# Side-chain swaps in a minibinder against a DUF1990 family protein

A phenylalanine stands out on a helix of the target, a DUF1990 family protein, surrounded by valines, a leucine and a glycine. Nearby strands extend this nonpolar surface, and loops bring arginines to its edges.

Target sequence: MSEPSLLGPSGVQRRLAALPHKSLNFDPASLEHASTAAGWTITDLCQPLPPEPCGAPIEHGSWRIARRLMRGYEFADPSIVRAYYDPETPLQGRNILLKLQALGVAYIYVGVRVGEVYEEVRELEGDRTCVWGWNYRTLEGHVEMGQMDWEVWKWLSDGRVEFRVHAVARVAHIRNPVVRLGFYLLREHERQVFLDSTKRRMLTFTQLALSSEHTHESIRDAAARLTVRPGRRQDPAHESVARSAGRG

Starting binder sequence: NIMTPTQKEIKFARKVIKFLEKAIKLLKEDKEGDGETNAFYIKLFEYFLELTRKRLKFLEENQ

Modelled complex:
Amino acid sequence: MSEPSLLGPSGVQRRLAALPHKSLNFDPASLEHASTAAGWTITDLCQPLPPEPCGAPIEHGSWRIARRLMRGYEFADPSIVRAYYDPETPLQGRNILLKLQALGVAYIYVGVRVGEVYEEVRELEGDRTCVWGWNYRTLEGHVEMGQMDWEVWKWLSDGRVEFRVHAVARVAHIRNPVVRLGFYLLREHERQVFLDSTKRRMLTFTQLALSSEHTHESIRDAAARLTVRPGRRQDPAHESVARSAGRG
Amino acid sequence: NIMTPTQKEIKFARKVIKFLEKAIKLLKEDKEGDGETNAFYIKLFEYFLELTRKRLKFLEENQ
């Protein structure tokens, strides 16, 4: 098993530059057989967004707005996780350095790589959905192993639009049950905080972008107000120089 | 009965510290487990412990 990346503050540019030389820390074929019985955590999250008229996604609607937000990693609360990447690289195959707040109190740096960017029509429940999404997979040094898919769906018959997250991840097994339960509870708590924040951000930013009165600066102000743990600039755990998610 | 947000964060950080200290001790005493996996978690938890202690000190100084 690969040793995780144990980082102190700063060094973002050096860490980001190292990612192309790292391999995935798990075999993606194993995802076909992932289950909770086999130790995997499976996430399925759905956040409804403002609906559109039935039919294909419209030019100034939730589906295209959400796609733009998702390209820019705007769904992620920067007080929990920040993404560093070169915005001039294509999303397909992009290396992303994540600064994660671990256990609610500490920051670590870990790497992921975008595996697939896709747009497709799925046939589900007697209807068709137009889906755009992308995924990333964990690299050597990451504490977890797995894949995370970020998707926006439009149901073509009635115009519902949804932001969806599907994730399959695990950590190395902890044999001692006291340590395992304690770590699991802390991990699950932080996962729920992240997911709840992500839902609120996608909904709020989509609603704001639909308004003709809002600018990029107004959305950035809303983003700051939506962070779970704002305003800790004198906190030693937050002293590292950080570059927020790039231009999308 | 009512704690400030800072007092809640201090209480939480102290609980995390206690957990990490116990977890590190248990992992170091475990001679039957996978040594490589135990070393991984010991190193990770020692790093988290260092950062959590720094966070706690900051919070206590800015109460």

All structures and binding effects described here are computed, and none has been measured.

That phenylalanine is F183. The 63-residue binder meets it with F19 from its first helix and Y41 and F45 from its second. Further along the second helix, F48 covers target A102, L103 and I108, while E32 in the connecting loop forms a salt bridge with target R175. Each round is compared with the working design, the best variant up to that point.

## Round 1: F40K+F48L

Swapping two second-helix phenylalanines, F40K+F48L, is predicted to be deleterious. Binder F40 has no steady partner in the starting design, whereas F48 lies against target A102, L103 and I108. The variant cannot be placed reliably. Leucine may cover that patch less well, but its effect cannot be separated from that of the lysine.

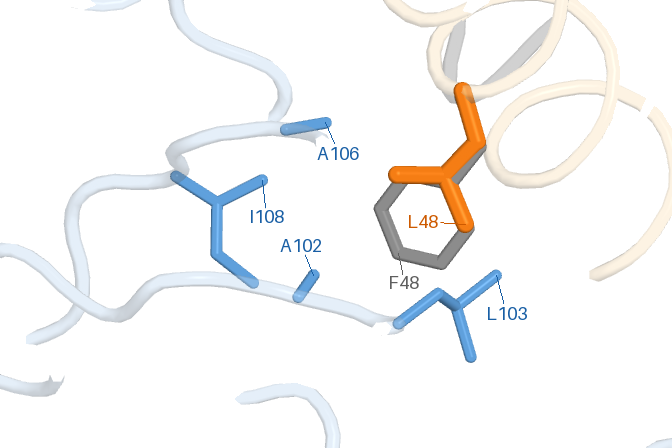
F48L beside target A102, L103, A106 and I108, with the variant overlaid on the earlier pose, the old side chain in gray, the new one in orange and target residues in blue. These views use one predicted model apiece and draw its polar contacts as dashes; some don't hold up in repeat predictions, and the text doesn't count them.

## Round 2: T37V

The prediction for T37V, also in the second helix, is deleterious. The threonine only grazes target A172 and H173, and the valine variant has no dependable pose. The swap replaces a hydroxyl with a methyl at nearly the same size, and such light contacts do not explain the loss.

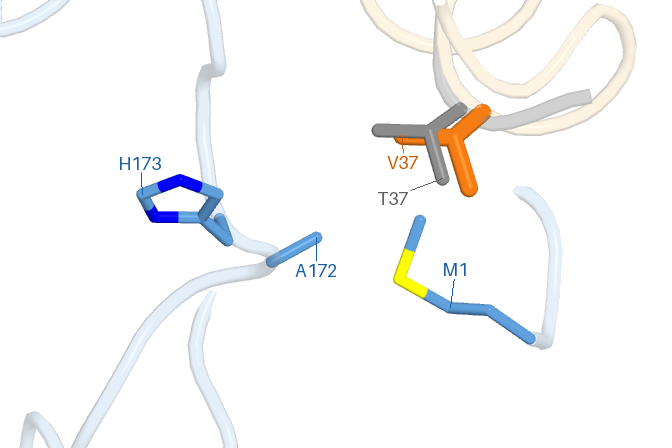
T37V overlaid on the earlier pose, near target M1, A172 and H173.

## Round 3: F45W

F45W is predicted to be strongly deleterious. Binder F45 rests on target V179 and F183, and with tryptophan no clear binding arrangement emerges. The larger indole probably does not fit where the phenyl ring sits. The starting sequence remains the working design.

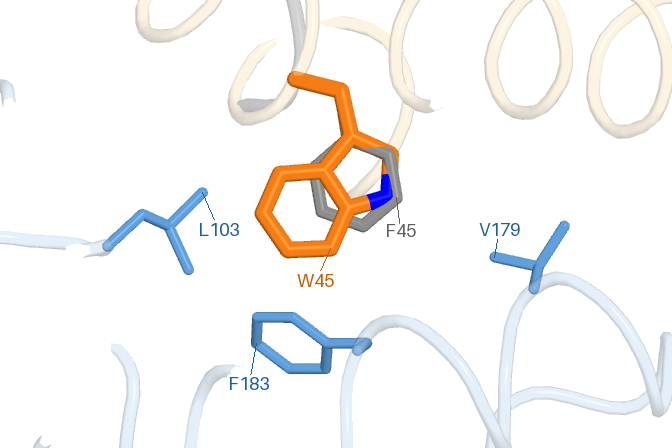
F45W overlaid on the earlier pose, with target L103, V179 and F183.

## Round 4: L51K

L51K, late in the second helix, is predicted to be beneficial. Leucine touches target A106, while lysine reaches both V105 and A106. Its methylene chain can plausibly lie along these small nonpolar residues and leave the charge in water.

The pose also shifts. Binder F12 trades target V105 for H189, binder K22 picks up target V178, and binder F48 adds target A106, so the gain may be spread across the interface. K51 is carried forward.

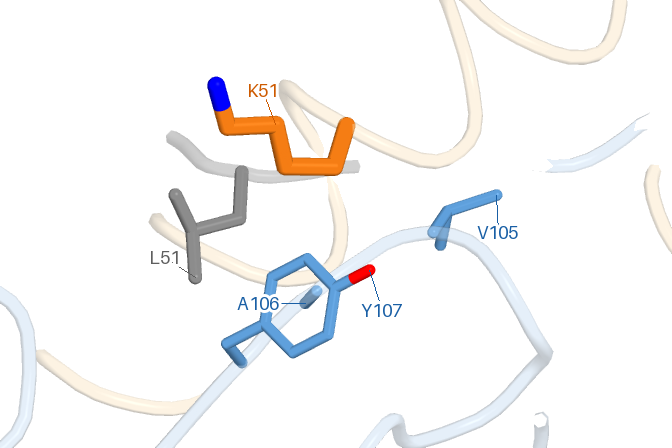
L51K beside target V105, A106 and Y107.

## Round 5: K51M+R55E

Together, K51M+R55E are predicted to be strongly deleterious. In the working design, K51 lies on target V105 and A106, and R55 leans on target V105 and R232 despite sharing the latter's charge. Glutamate looks like a natural partner for R232, yet the variant has no trustworthy pose. Either swap could be responsible, and charge pairing alone does not account for the result.

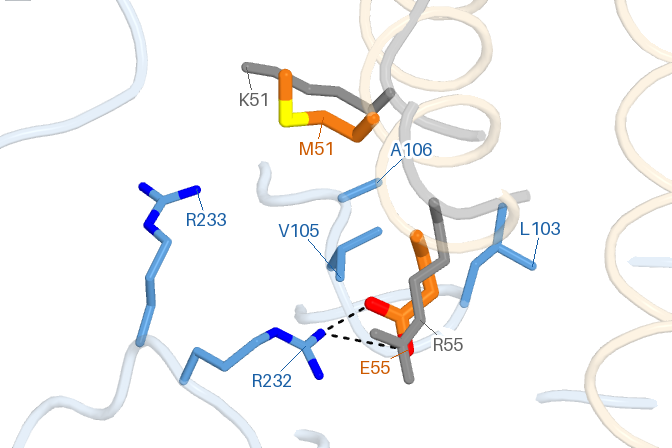
K51M+R55E with target L103, V105, A106, R232 and R233.

## Round 6: A13Y

On the first helix, A13Y has a beneficial predicted effect. Alanine makes no lasting contact, but tyrosine reaches target V105 and donates a hydrogen bond to the backbone of target L103. The extra reach probably lets this helix engage the strand region.

Elsewhere, binder F48 gains target V105, while binder F12 and R55 lose their packing against target L186 and R232, respectively. Y13 joins K51 in the working design.

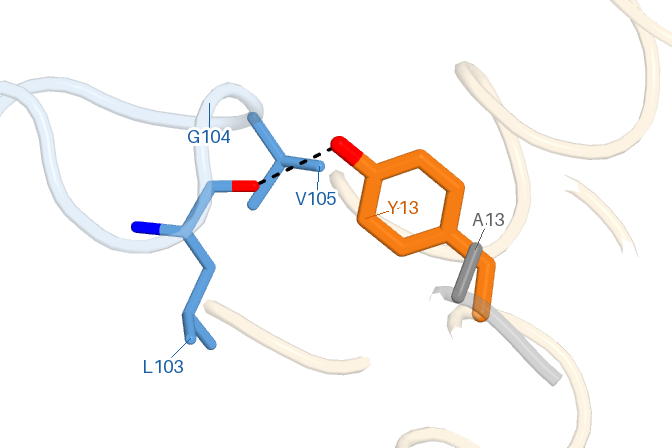
A13Y next to target L103, G104 and V105.

## Round 7: D30Y

The loop swap D30Y is predicted to be strongly deleterious. Aspartate just brushes target R175, whereas tyrosine finds no steady partner and the binder adopts a different pose. A negative charge near that arginine may help orient the binder, or aspartate may support the shape of the loop.

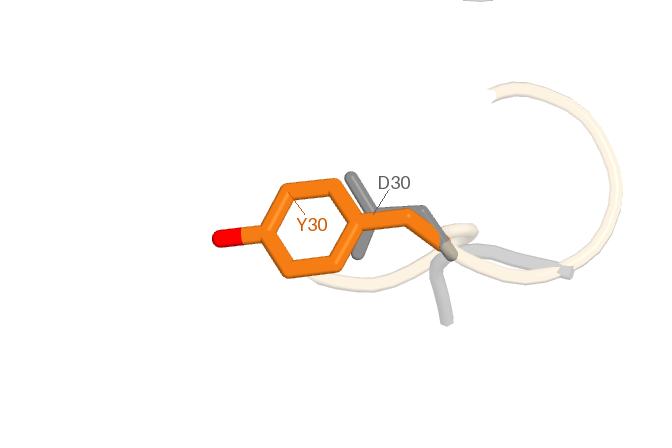
D30Y with the old binder overlaid on the new pose and no target residue close enough to draw.

## Round 8: Y13F+Y41V

Replacing two tyrosines through Y13F+Y41V is strongly deleterious in the prediction. Binder Y13 hydrogen-bonds to the backbone of target L103. Binder Y41 does likewise with target A172 and also packs against A172, I174 and F183. The variant lacks both hydroxyls and the ring at position 41, and its placement is uncertain. This round cannot tell us how much each loss matters.

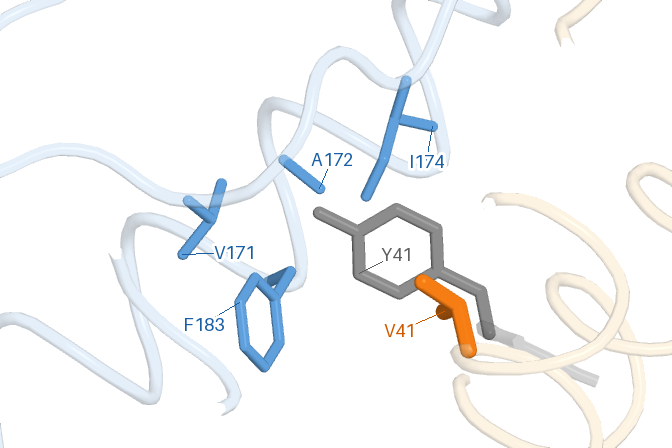
Y41V among target V171, A172, I174 and F183.

## Round 9: F19V

A strongly deleterious effect is predicted for F19V. From the binder's first helix, F19 spreads over target V179, G182, F183 and L186. Glycine leaves a hollow on a helix surface that a flat ring can occupy. Short, branched valine probably cannot reach into it, and the variant settles into no convincing pose.

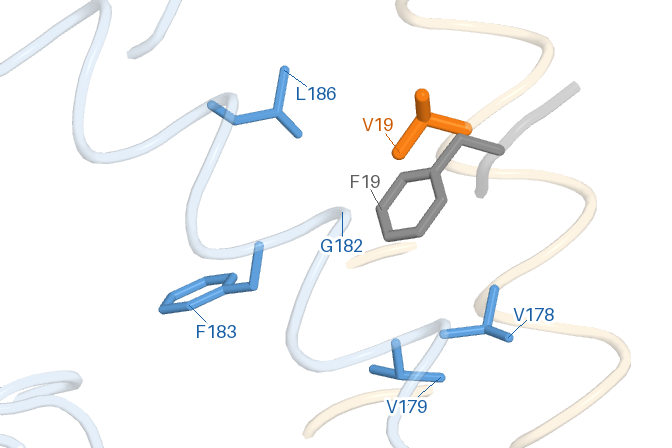
F19V facing target V178, V179, G182, F183 and L186.

## Round 10: F19Q+K43S

F19Q+K43S is also predicted to be strongly deleterious. It removes the ring over target G182 and shortens binder K43, which lies against target L7, and the pose is left unresolved. Polar glutamine seems a poor match for this greasy helix face. The previous round makes the loss of F19 the likelier cause, although serine may contribute.

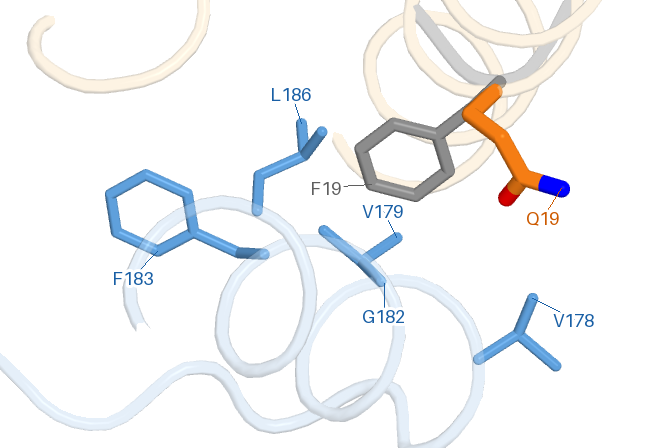
F19Q overlaid on the earlier pose, with target V178, V179, G182, F183 and L186.

## Round 11: Y13L

Y13L is predicted to be neutral. Leucine gives up the hydrogen bond to target L103 and only skims L103 and V105. Meanwhile, target R232 regains a salt bridge with binder E9 and packing with binder R55. These contacts may compensate, or bulk beyond alanine may matter more here than the hydrogen bond. The working design keeps Y13.

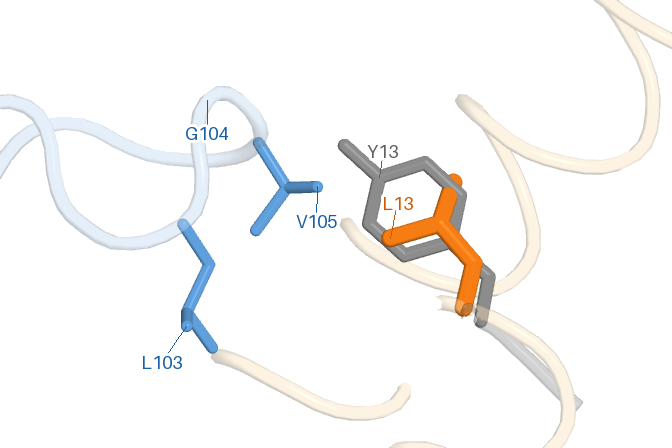
Y13L alongside target L103, G104 and V105.

## Round 12: K22W

For K22W, on the first helix, the predicted effect is strongly deleterious. Both lysine and tryptophan contact target V178, but the tryptophan variant sits in a different pose. The rigid indole may be unable to fit beside V178 without displacing the binder, whereas lysine can bend away.

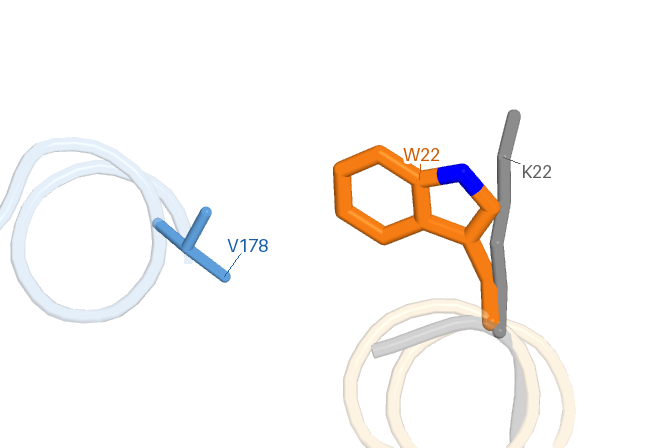
K22W near target V178, with the old binder overlaid on the new pose.

## Round 13: A23V

A23V, one position along, is predicted to be strongly deleterious. Alanine sits snugly against target V179, while the larger valine hardly touches it. Binder F19 and L27 also lose V179, and binder L26 loses target N176. The added methyl groups appear to wedge the helices apart where they need to approach closely.

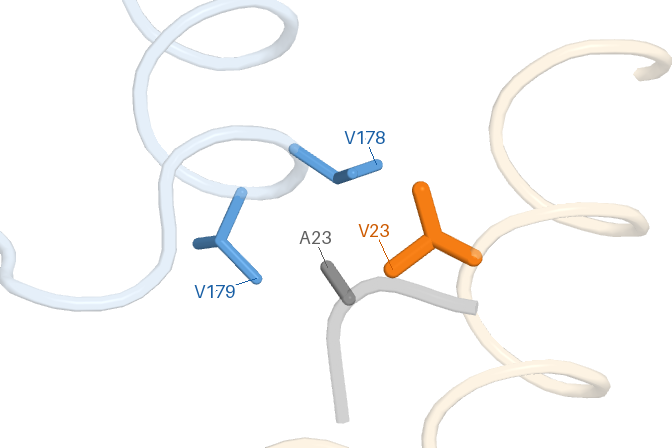
A23V opposite target V178 and V179.

## Round 14: K43E+T52V

The second-helix pair K43E+T52V is predicted to be beneficial. Glutamate keeps the contact that lysine makes with target L7. Threonine lightly touches target V105, and valine grazes both V105 and L103. Binder Y13 and F48 lose their packing against target V105, and binder F19 loses target L186.

These contacts do not explain the gain. Valine may suit the nonpolar surroundings, or glutamate may improve the charge balance of a lysine-rich binder, but neither is tested alone. Both enter the working design.

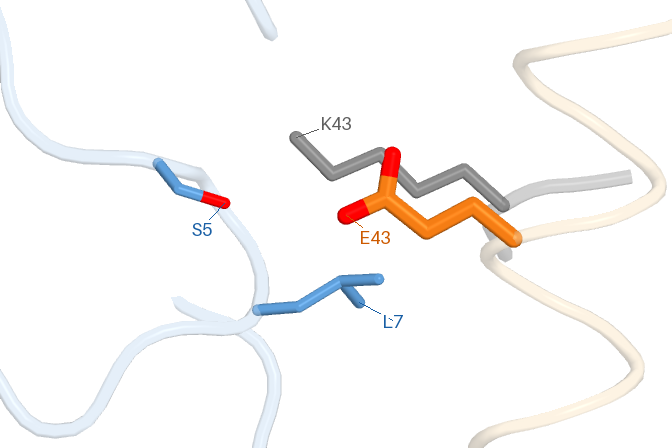
K43E beside target S5 and L7.

## Round 15: Y41N

Y41N is predicted to be strongly deleterious. Tyrosine bonds to the backbone of target A172 and nestles against A172, I174 and F183, whereas asparagine keeps only a faint contact with I174. Asparagine can form hydrogen bonds too, but it apparently lacks the reach and ring surface needed here. This suggests that Y41V contributes to the loss in round 8. Y41 stays.

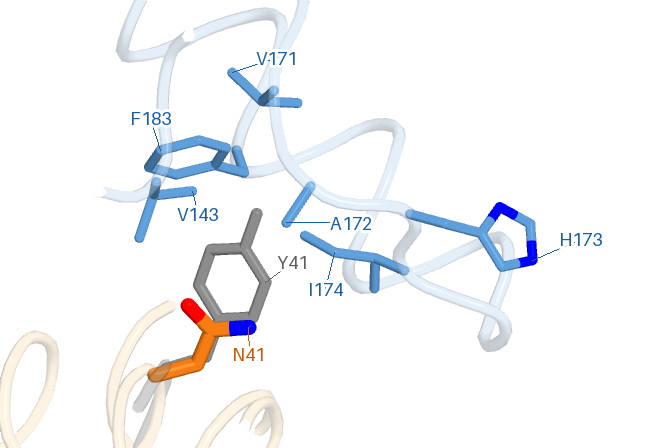
Y41N with target V143, V171, A172, H173, I174 and F183.

## The design with A13Y+K43E+L51K+T52V

The best variant in the series is the working design from round 14. It is predicted to bind far better than the start, and its interface is modelled with confidence.

Final binder sequence: NIMTPTQKEIKFYRKVIKFLEKAIKLLKEDKEGDGETNAFYIELFEYFLEKVRKRLKFLEENQ

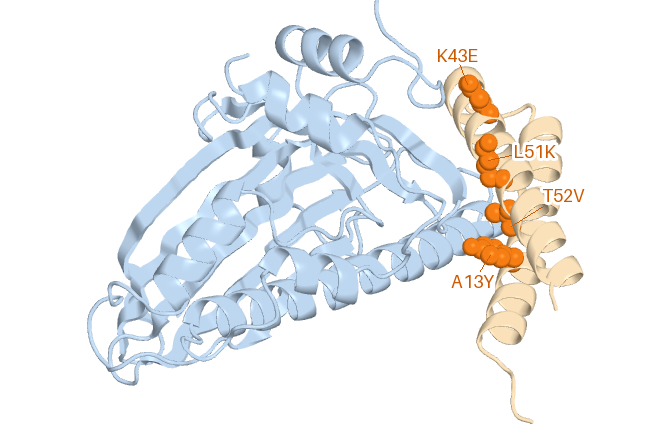
The whole final complex, with the target in pale blue, the binder in pale orange and the side chains changed by A13Y+K43E+L51K+T52V as orange spheres.

## What this target wants from a binder

The predictions favor closely fitted aromatic rings around target F183. Binder F19 covers the hollow at target G182, Y41 combines packing with a hydrogen bond to the target backbone, and position 45 prefers phenylalanine to tryptophan. Beside them, a small alanine at 23 appears to let the first helix lie close to target V179.

Over target A102 to I108, the favored binder keeps F48, whose replacement is tested only in a pair, and has lysine rather than leucine at 51. Position 13 does better with tyrosine than with alanine, and leucine serves about as well as tyrosine. E43 and V52 are favored together. In the loop, D30 and E32 both form salt bridges with target R175 in the final model.

The predictions argue against trading the rings at 19 and 41 for smaller side chains, adding bulk at 22, 23 or 45, and replacing the loop's D30 with tyrosine. They also disfavor T37V and K51M+R55E, however reasonable those look from size or charge alone.